# Fitting a minibinder to an oxidoreductase surface

An exposed hydrophobic patch poses a chemical problem: a binder must cover its greasy side chains without crowding them, while satisfying the polar groups around the rim. Here the patch belongs to a bacterial Gfo/Idh/MocA family oxidoreductase, and the binder has 89 residues.

Target: MSKKIHVAIVGLGRVGGTFLKKLLASESKGIVIVAVAESNSDSPGIKLAKDNGIAAYEDVENLVEMGDKIDIIFELTGNMEARKSLRAAMVRTSNSHTVIAPEIMAFLIWDLVADGGELAVPERKQGY

Starting binder: HFDDDDDFYFYNDYELAAAFLAAAALYAIIVDDADDDDDDDASEKKKKRRKKAKGIIKKYAKRILKYLEKQGGYDGAKKLAKRILEFLS

In silico complex, binder last:
């Protein structure tokens, strides 16, 4: 592809840290991880990001300030207030470009890539 | 409207459609980068599965793009849909 997809990750706990590892292991040339945000500066995910030359911030506002330079933010904290705040920040900054992807979309991508299997669209049986 | 329970989980239909396109775009790119230069039987089975998945992604990206074009905003998601369709054409 002539133009790369710029990805950022919020939250580097179990889910986000694993997702970061999997994206780095894919060695994709079409994806660039441009930044990560994690409030716990001692998180191993922060070290992993820095070791790979990825900007690591404690405050998600740094990602918001990047604006439309980010194509996709994966919000992987599992914290609903964090997701609401990020959505509000996109409205506040008039950013109609950046897509916020929830945790379930990260699981979907990685199951499909890891197994080499067919794409499946999960249906939430209890949350519809 | 946000007064329904759906905003609690980002279940606004447009937001969910945009998130799906983001996932589909990453899948298509990652799989394409992995498709190179292996000729063994296991590699061929993976290529067939990926080709089928790419076809499904292309079909849904077309539907989702039409759906989003009825709505103002979602410019990034619309661009992603177009990139997916060009990438898989």
């Amino acid at each position: 592809m002539s133009k790369k997809i710029h990805v950022a990750i919020v939250g580097l706990g179990r889910v986000g840290g694993t997702f970061l590892k999997k994206l780095l292991a894919s060695e994709s040339k079409g994806i660039v991880i441009v930044a990560v945000a994690e409030s716990n500066s001692d998180s191993p995910g922060i070290k992993l990001a820095k070791d790979n030359g990825i900007a690591a911030y404690e405050d998600v506002e740094n990602l918001v300030e990047m604006g439309d330079k980010i194509d996709i933010i994966f919000e992987l904290t599992g914290n609903m207030e964090a997701r609401k705040s990020l959505r509000a920040a996109m409205v506040r900054t008039s950013n109609s470009h950046t897509v916020i992807a929830p945790e379930i979309m990260a699981f979907l991508i990685w199951d499909l890539v890891a197994d080499g299997g067919e794409l499946a669209v999960p249906e939430r049986k209890q949350g519809y | 409207h946000f007064d329904d329970d759906d905003d609690f989980y980002f279940y606004n239909d447009y937001e969910l459609a945009a998130a799906f396109l983001a996932a589909a775009a990453l899948y298509a790119i990652i799989v394409d980068d992995a498709d190179d230069d292996d000729d063994d039987d296991a590699s061929e089975k993976k290529k067939k599965r990926r080709k089928k998945a790419k076809g499904i992604i292309k079909k849904y990206a077309k539907r989702i793009l039409k759906y989003l074009e009825k709505q103002g905003g979602y410019d990034g998601a619309k661009k992603l849909a177009k990139r997916i369709l060009e990438f898989l054409s």

Nothing here is measured; all structures and binding effects are computational predictions. In each round, a script makes two swaps in the reference, the best binder so far.

## Helix 1 and the rim of the patch

Q: Do Asp33Ser and Gly76Asn leave predicted binding intact?

A: No, they impair it badly, and no reliable pose emerges. In the reference, binder Asp33 hydrogen-bonds to target Ser28 and the backbone of Lys29 and Gly30, while binder Gly76 bonds backbone to backbone with target Ser96. Either swap could disturb these anchors.

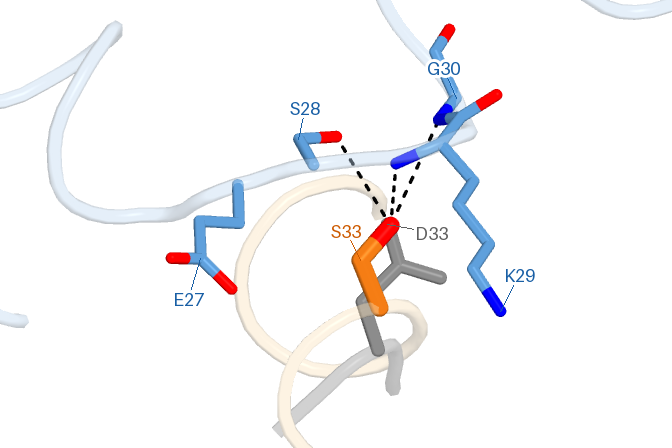
Asp33Ser near target Ser28, Lys29 and Gly30, with the old side chain gray, the new one orange and target residues blue. Dashes in these pictures mark polar contacts in a single prediction; the text follows the consensus of the predictions, so the two can differ.

Q: A quick check on Leu26Ile with Asp33Glu: gain, loss or wash?

A: A large predicted gain, and this becomes the reference. Binder Ile26 keeps target Ile31, Ile72, Phe74 and Ile109 but gives up Ile5 and Val7. Binder Glu33 retains aspartate's partners. Branched isoleucine or longer glutamate may fit more comfortably, though the contacts alone don't explain the gain.

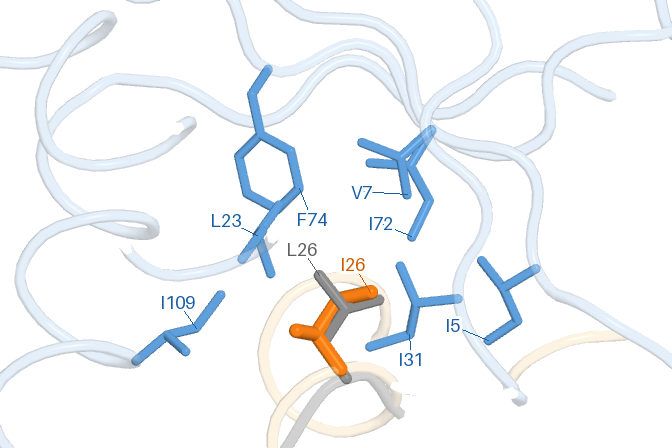
Leu26Ile among target Ile5, Val7, Ile31, Ile72, Phe74 and Ile109.

Q: What is the binding outcome of Ala22Glu with Ile56Leu?

A: A steep predicted reduction, with no trustworthy pose. Binder Ala22 rests against target Ile72, where burying a charge is probably costly. Ile56, in binder helix 2, has no steady target contact in the reference, but its swap may also matter.

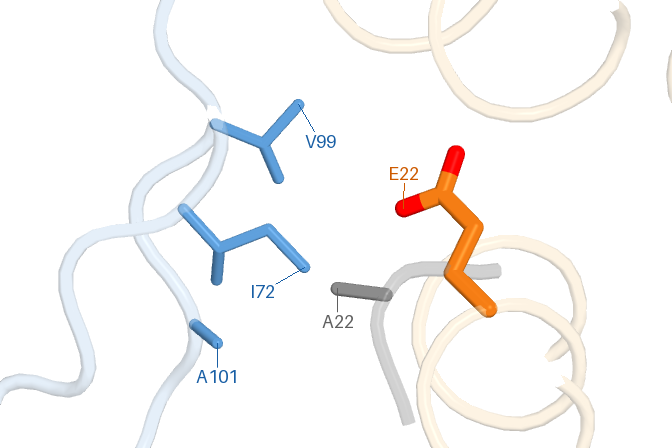
Ala22Glu near target Ile72, Val99 and Ala101.

Q: Could Phe2Met and Phe8Ile boost affinity?

A: No, predicted binding stays about level, so neither is kept. Binder position 2 has no lasting target contact, and position 8 merely trades a brush with target Arg83 for one with Met80.

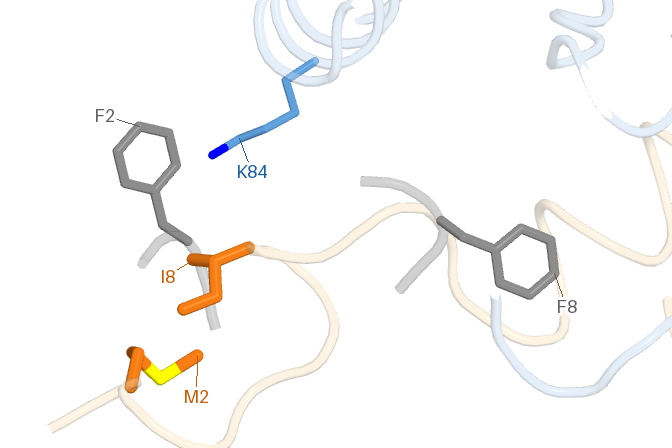
Phe8Ile and Phe2Met, with the old binder laid onto the new pose and target Lys84 drawn.

## Along helix 1 and across to helices 2 and 3

Q: What do Ala18Leu and Arg83Ser do to the strength of the complex?

A: They are predicted to weaken it greatly. Binder Leu18 now rests on target Val99, but binder Ser83 loses arginine's hydrogen bond to the backbone of target Lys3. The pose shifts, separating binder Ile26 from target Ile72 and binder Tyr27 from target Val113. New contacts elsewhere apparently cannot compensate.

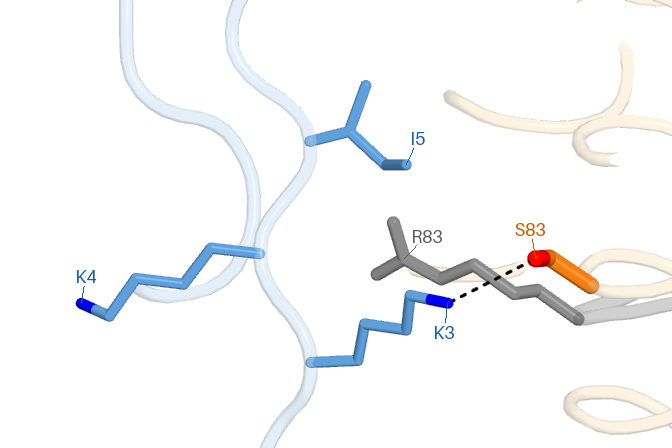
Arg83Ser near target Lys3, Lys4 and Ile5.

Q: How does the variant with Ala18Lys and Ala19Asn fare against the reference?

A: Far worse in the prediction, which finds no dependable pose. Binder Ala18 grazes target Val99, and binder Ala19 sits against target Ala101 and Met105. Larger polar groups probably suit this close, nonpolar surface poorly.

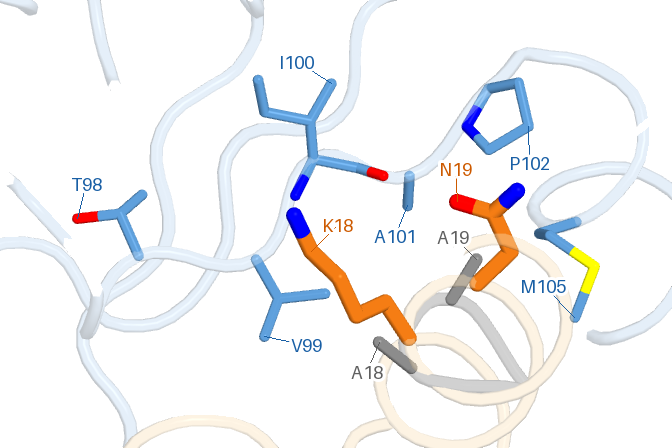
Ala19Asn and Ala18Lys near target Val99, Ala101 and Met105.

Q: Do Leu16Gly and Glu33Asp leave predicted binding intact?

A: No, it drops sharply, and the pose moves. Binder position 16 loses its faint contact with target Met105, and glycine may loosen the helix. Binder Asp33 keeps target Ser28 but loses the Lys29 and Gly30 backbone bonds. Aspartate makes those bonds in the starting binder, so its shorter reach is an incomplete explanation.

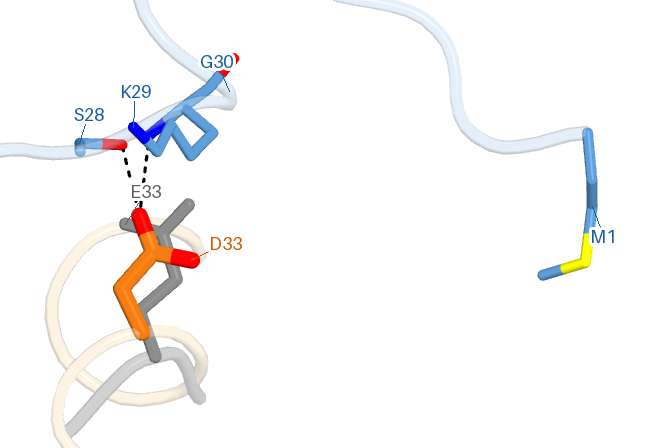
Glu33Asp near target Ser28, Lys29 and Gly30.

Q: Phe2Arg with Ile57His: gain, loss or wash?

A: A large predicted loss. Binder position 2 still has no steady partner, and binder His57 only skims target Leu112. The contacts don't explain this; replacing hydrophobic residues might unsettle the binder's own fold.

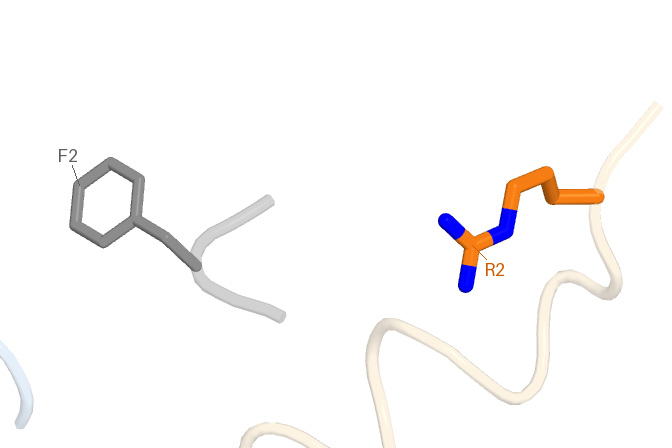
Phe2Arg, with the old binder laid onto the new pose and no target residue close enough to draw.

Q: What is the binding outcome of Ile26Phe with Ile56Thr?

A: A major predicted reduction, leaving the pose uncertain. Binder Ile26 nests among target Ile31, Ile72, Phe74 and Ile109, where a rigid ring may be too bulky. Threonine, a poorer helix former, could also weaken binder helix 2.

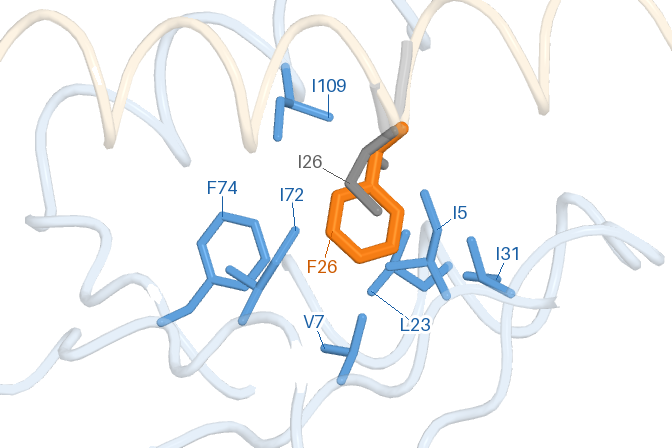
Ile26Phe among target Ile31, Ile72, Phe74 and Ile109.

Q: Could Ala23Leu and Arg83Leu boost affinity?

A: No, they are expected to reduce it greatly. Binder Leu23 adds target Leu108 to alanine's partners, Met105 and Ile109. Binder Leu83 meets target Ile5 but forfeits the Lys3 backbone bond. The pose shifts and binder Tyr27 leaves target Val113, so the added bulk may pry the surfaces apart.

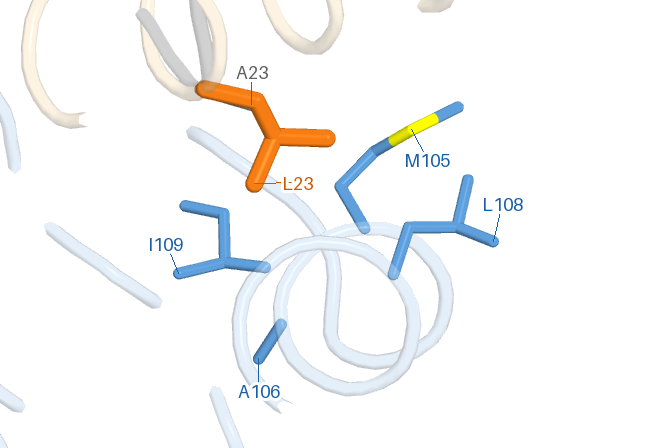
Ala23Leu near target Met105, Leu108 and Ile109.

Q: What do Glu15Asp and Ala25Leu do to the strength of the complex?

A: They strengthen it in the model, and both enter the reference. Binder Asp15 preserves the salt bridge to target Arg87. Binder Leu25 settles on target Ile5, which alanine hardly reaches, while binder Ile29 lets go of it. Binder Leu80 also gains target Val99. Better hydrophobic coverage is plausible, though neither swap is tested alone.

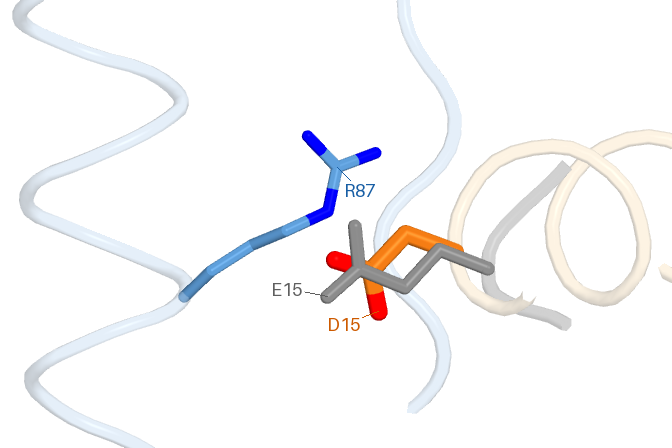
Glu15Asp beside target Arg87.

Q: How does the variant with Ile29Pro and Arg83Met fare?

A: Much worse by prediction, with no credible pose. Binder Ile29 lies against target Gly30 and Ile31, and proline probably distorts helix 1 there. Methionine's side chain cannot replace binder Arg83's hydrogen bond to target Lys3.

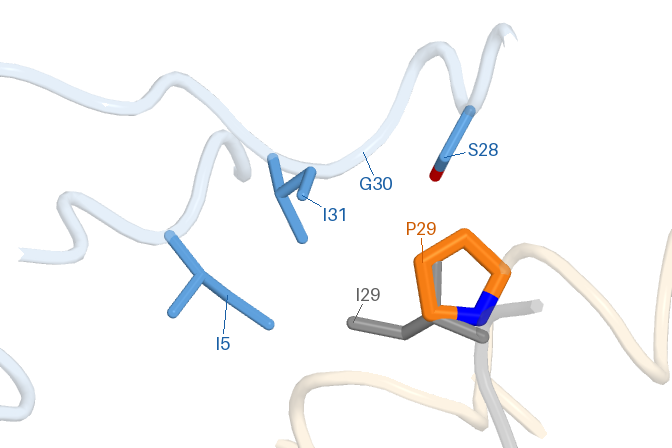
Ile29Pro near target Ile5, Gly30 and Ile31.

## The flanks of the interface

Q: Do Ser43Ala and Ala53Asn leave predicted binding intact?

A: Yes, and they improve it, giving a new reference. Binder position 43 stays off the target. Binder Asn53, unlike alanine, contacts target Glu118 and Leu119 and hydrogen-bonds to the latter's backbone. Binder Arg49, Lys52 and Ile56 join in along target Gly117 to Leu119. Engaging this loop likely helps, although Ala43 may also steady helix 2.

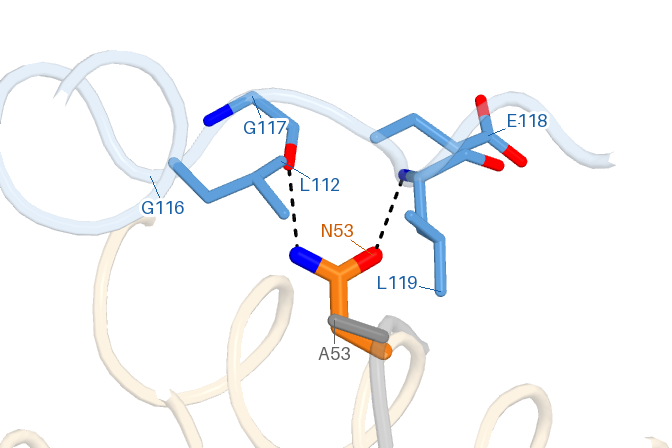
Ala53Asn near target Gly117, Glu118 and Leu119.

Q: Leu16Met with Asp75Asn: gain, loss or wash?

A: A predicted wash, so the reference stands. Binder Met16 brushes target Met105 as leucine does. Binder Asn75 keeps aspartate's hydrogen bonds to target Ser96, suggesting that the charge is dispensable.

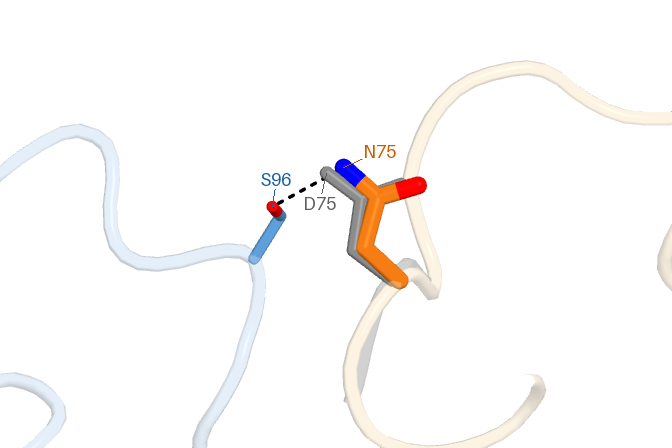
Asp75Asn beside target Ser96.

Q: What is the binding outcome of Ile30Tyr with Asn53Val?

A: A large predicted reduction, with a shifted pose. Binder position 30 trades target Ile31, Trp110 and Val113 for Ser26, perhaps because tyrosine is too big. Binder Val53, lacking an amide, loses target Glu118 and Leu119.

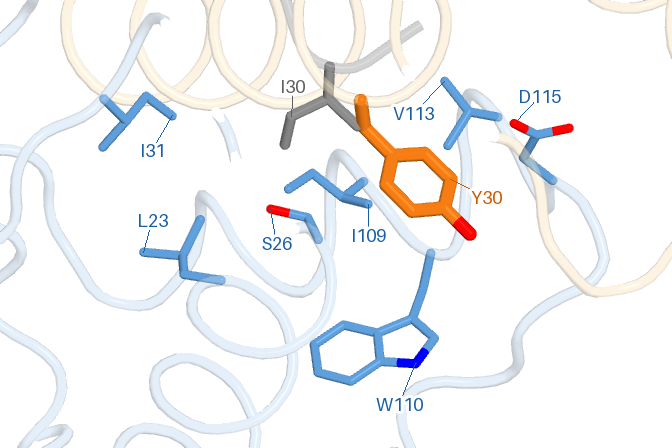
Ile30Tyr near target Ser26, Ile31, Trp110 and Val113.

Q: Could Ile26Leu and Gly76Asn boost affinity?

A: No, predicted binding falls steeply. Binder Leu26 regains target Ile5 and Val7. Binder Asn76 keeps its Ser96 backbone bond and reaches target His97, Thr98 and Val99, but binder Asp75 loses its hold on target Ser96. Asparagine may crowd this spot, or undoing the isoleucine may be the cost.

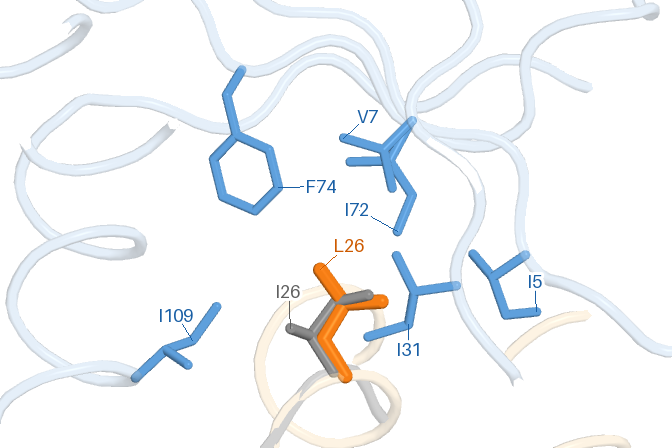
Ile26Leu among target Ile5, Val7, Ile31, Ile72, Phe74 and Ile109.

Q: What do Tyr9Arg and Ile29Leu do to the strength of the complex?

A: Nothing notable is predicted, and neither is kept. Binder position 9 remains without a steady partner. Binder Leu29 keeps target Ile31 and exchanges Gly30 for Ile5. Contacts of binder Ile30 and Glu33 also rearrange, apparently at little net cost.

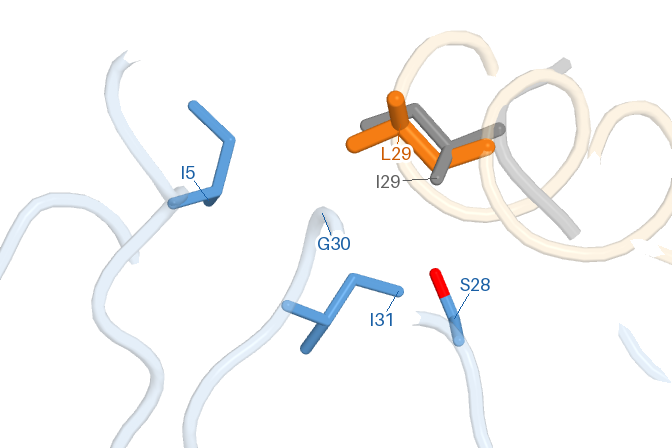
Ile29Leu near target Ile5, Gly30 and Ile31.

## What this target wants

The best design carries Glu15Asp, Ala25Leu, Leu26Ile, Asp33Glu, Ser43Ala and Ala53Asn. It is predicted to bind far better than the starting binder, with a confidently modelled interface.

Final binder: HFDDDDDFYFYNDYDLAAAFLAAALIYAIIVDEADDDDDDDAAEKKKKRRKKNKGIIKKYAKRILKYLEKQGGYDGAKKLAKRILEFLS

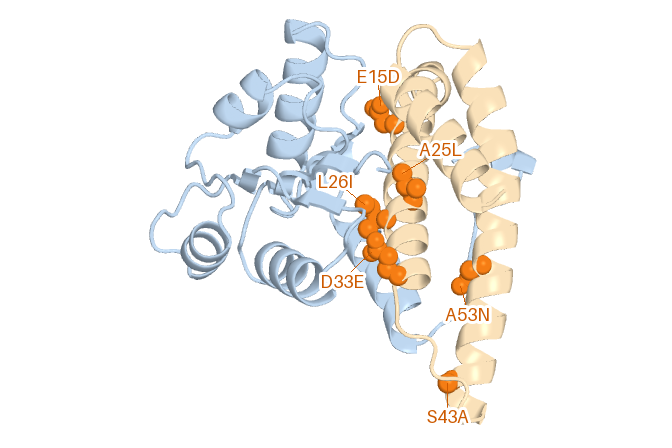
The final complex, with the target pale blue, the binder pale orange and side chains that differ from the start as orange spheres.

The predictions favor a closely fitted hydrophobic face on binder helix 1: alanines at 19, 22 and 23, leucine at 25, isoleucine at 26 and 30, and isoleucine or leucine at 29. Binder Tyr27 covers target Leu112 and Val113.

Around that face, they favor polar anchors: an acid at binder position 15 for target Arg87, glutamate at 33 for the target's Ser28 loop, asparagine at 53 for the backbone of target Leu119, and arginine at 83 for that of target Lys3. Facing target Ser96, aspartate or asparagine serves at binder position 75, with glycine at 76.

Because swaps come in pairs, the warnings are inferences. The predictions disfavor larger or polar replacements for those alanines, rings at binder positions 26 and 30, glycine or proline within helix 1, and losing Arg83. They also suggest that extra contacts are worth little when the established ones slip.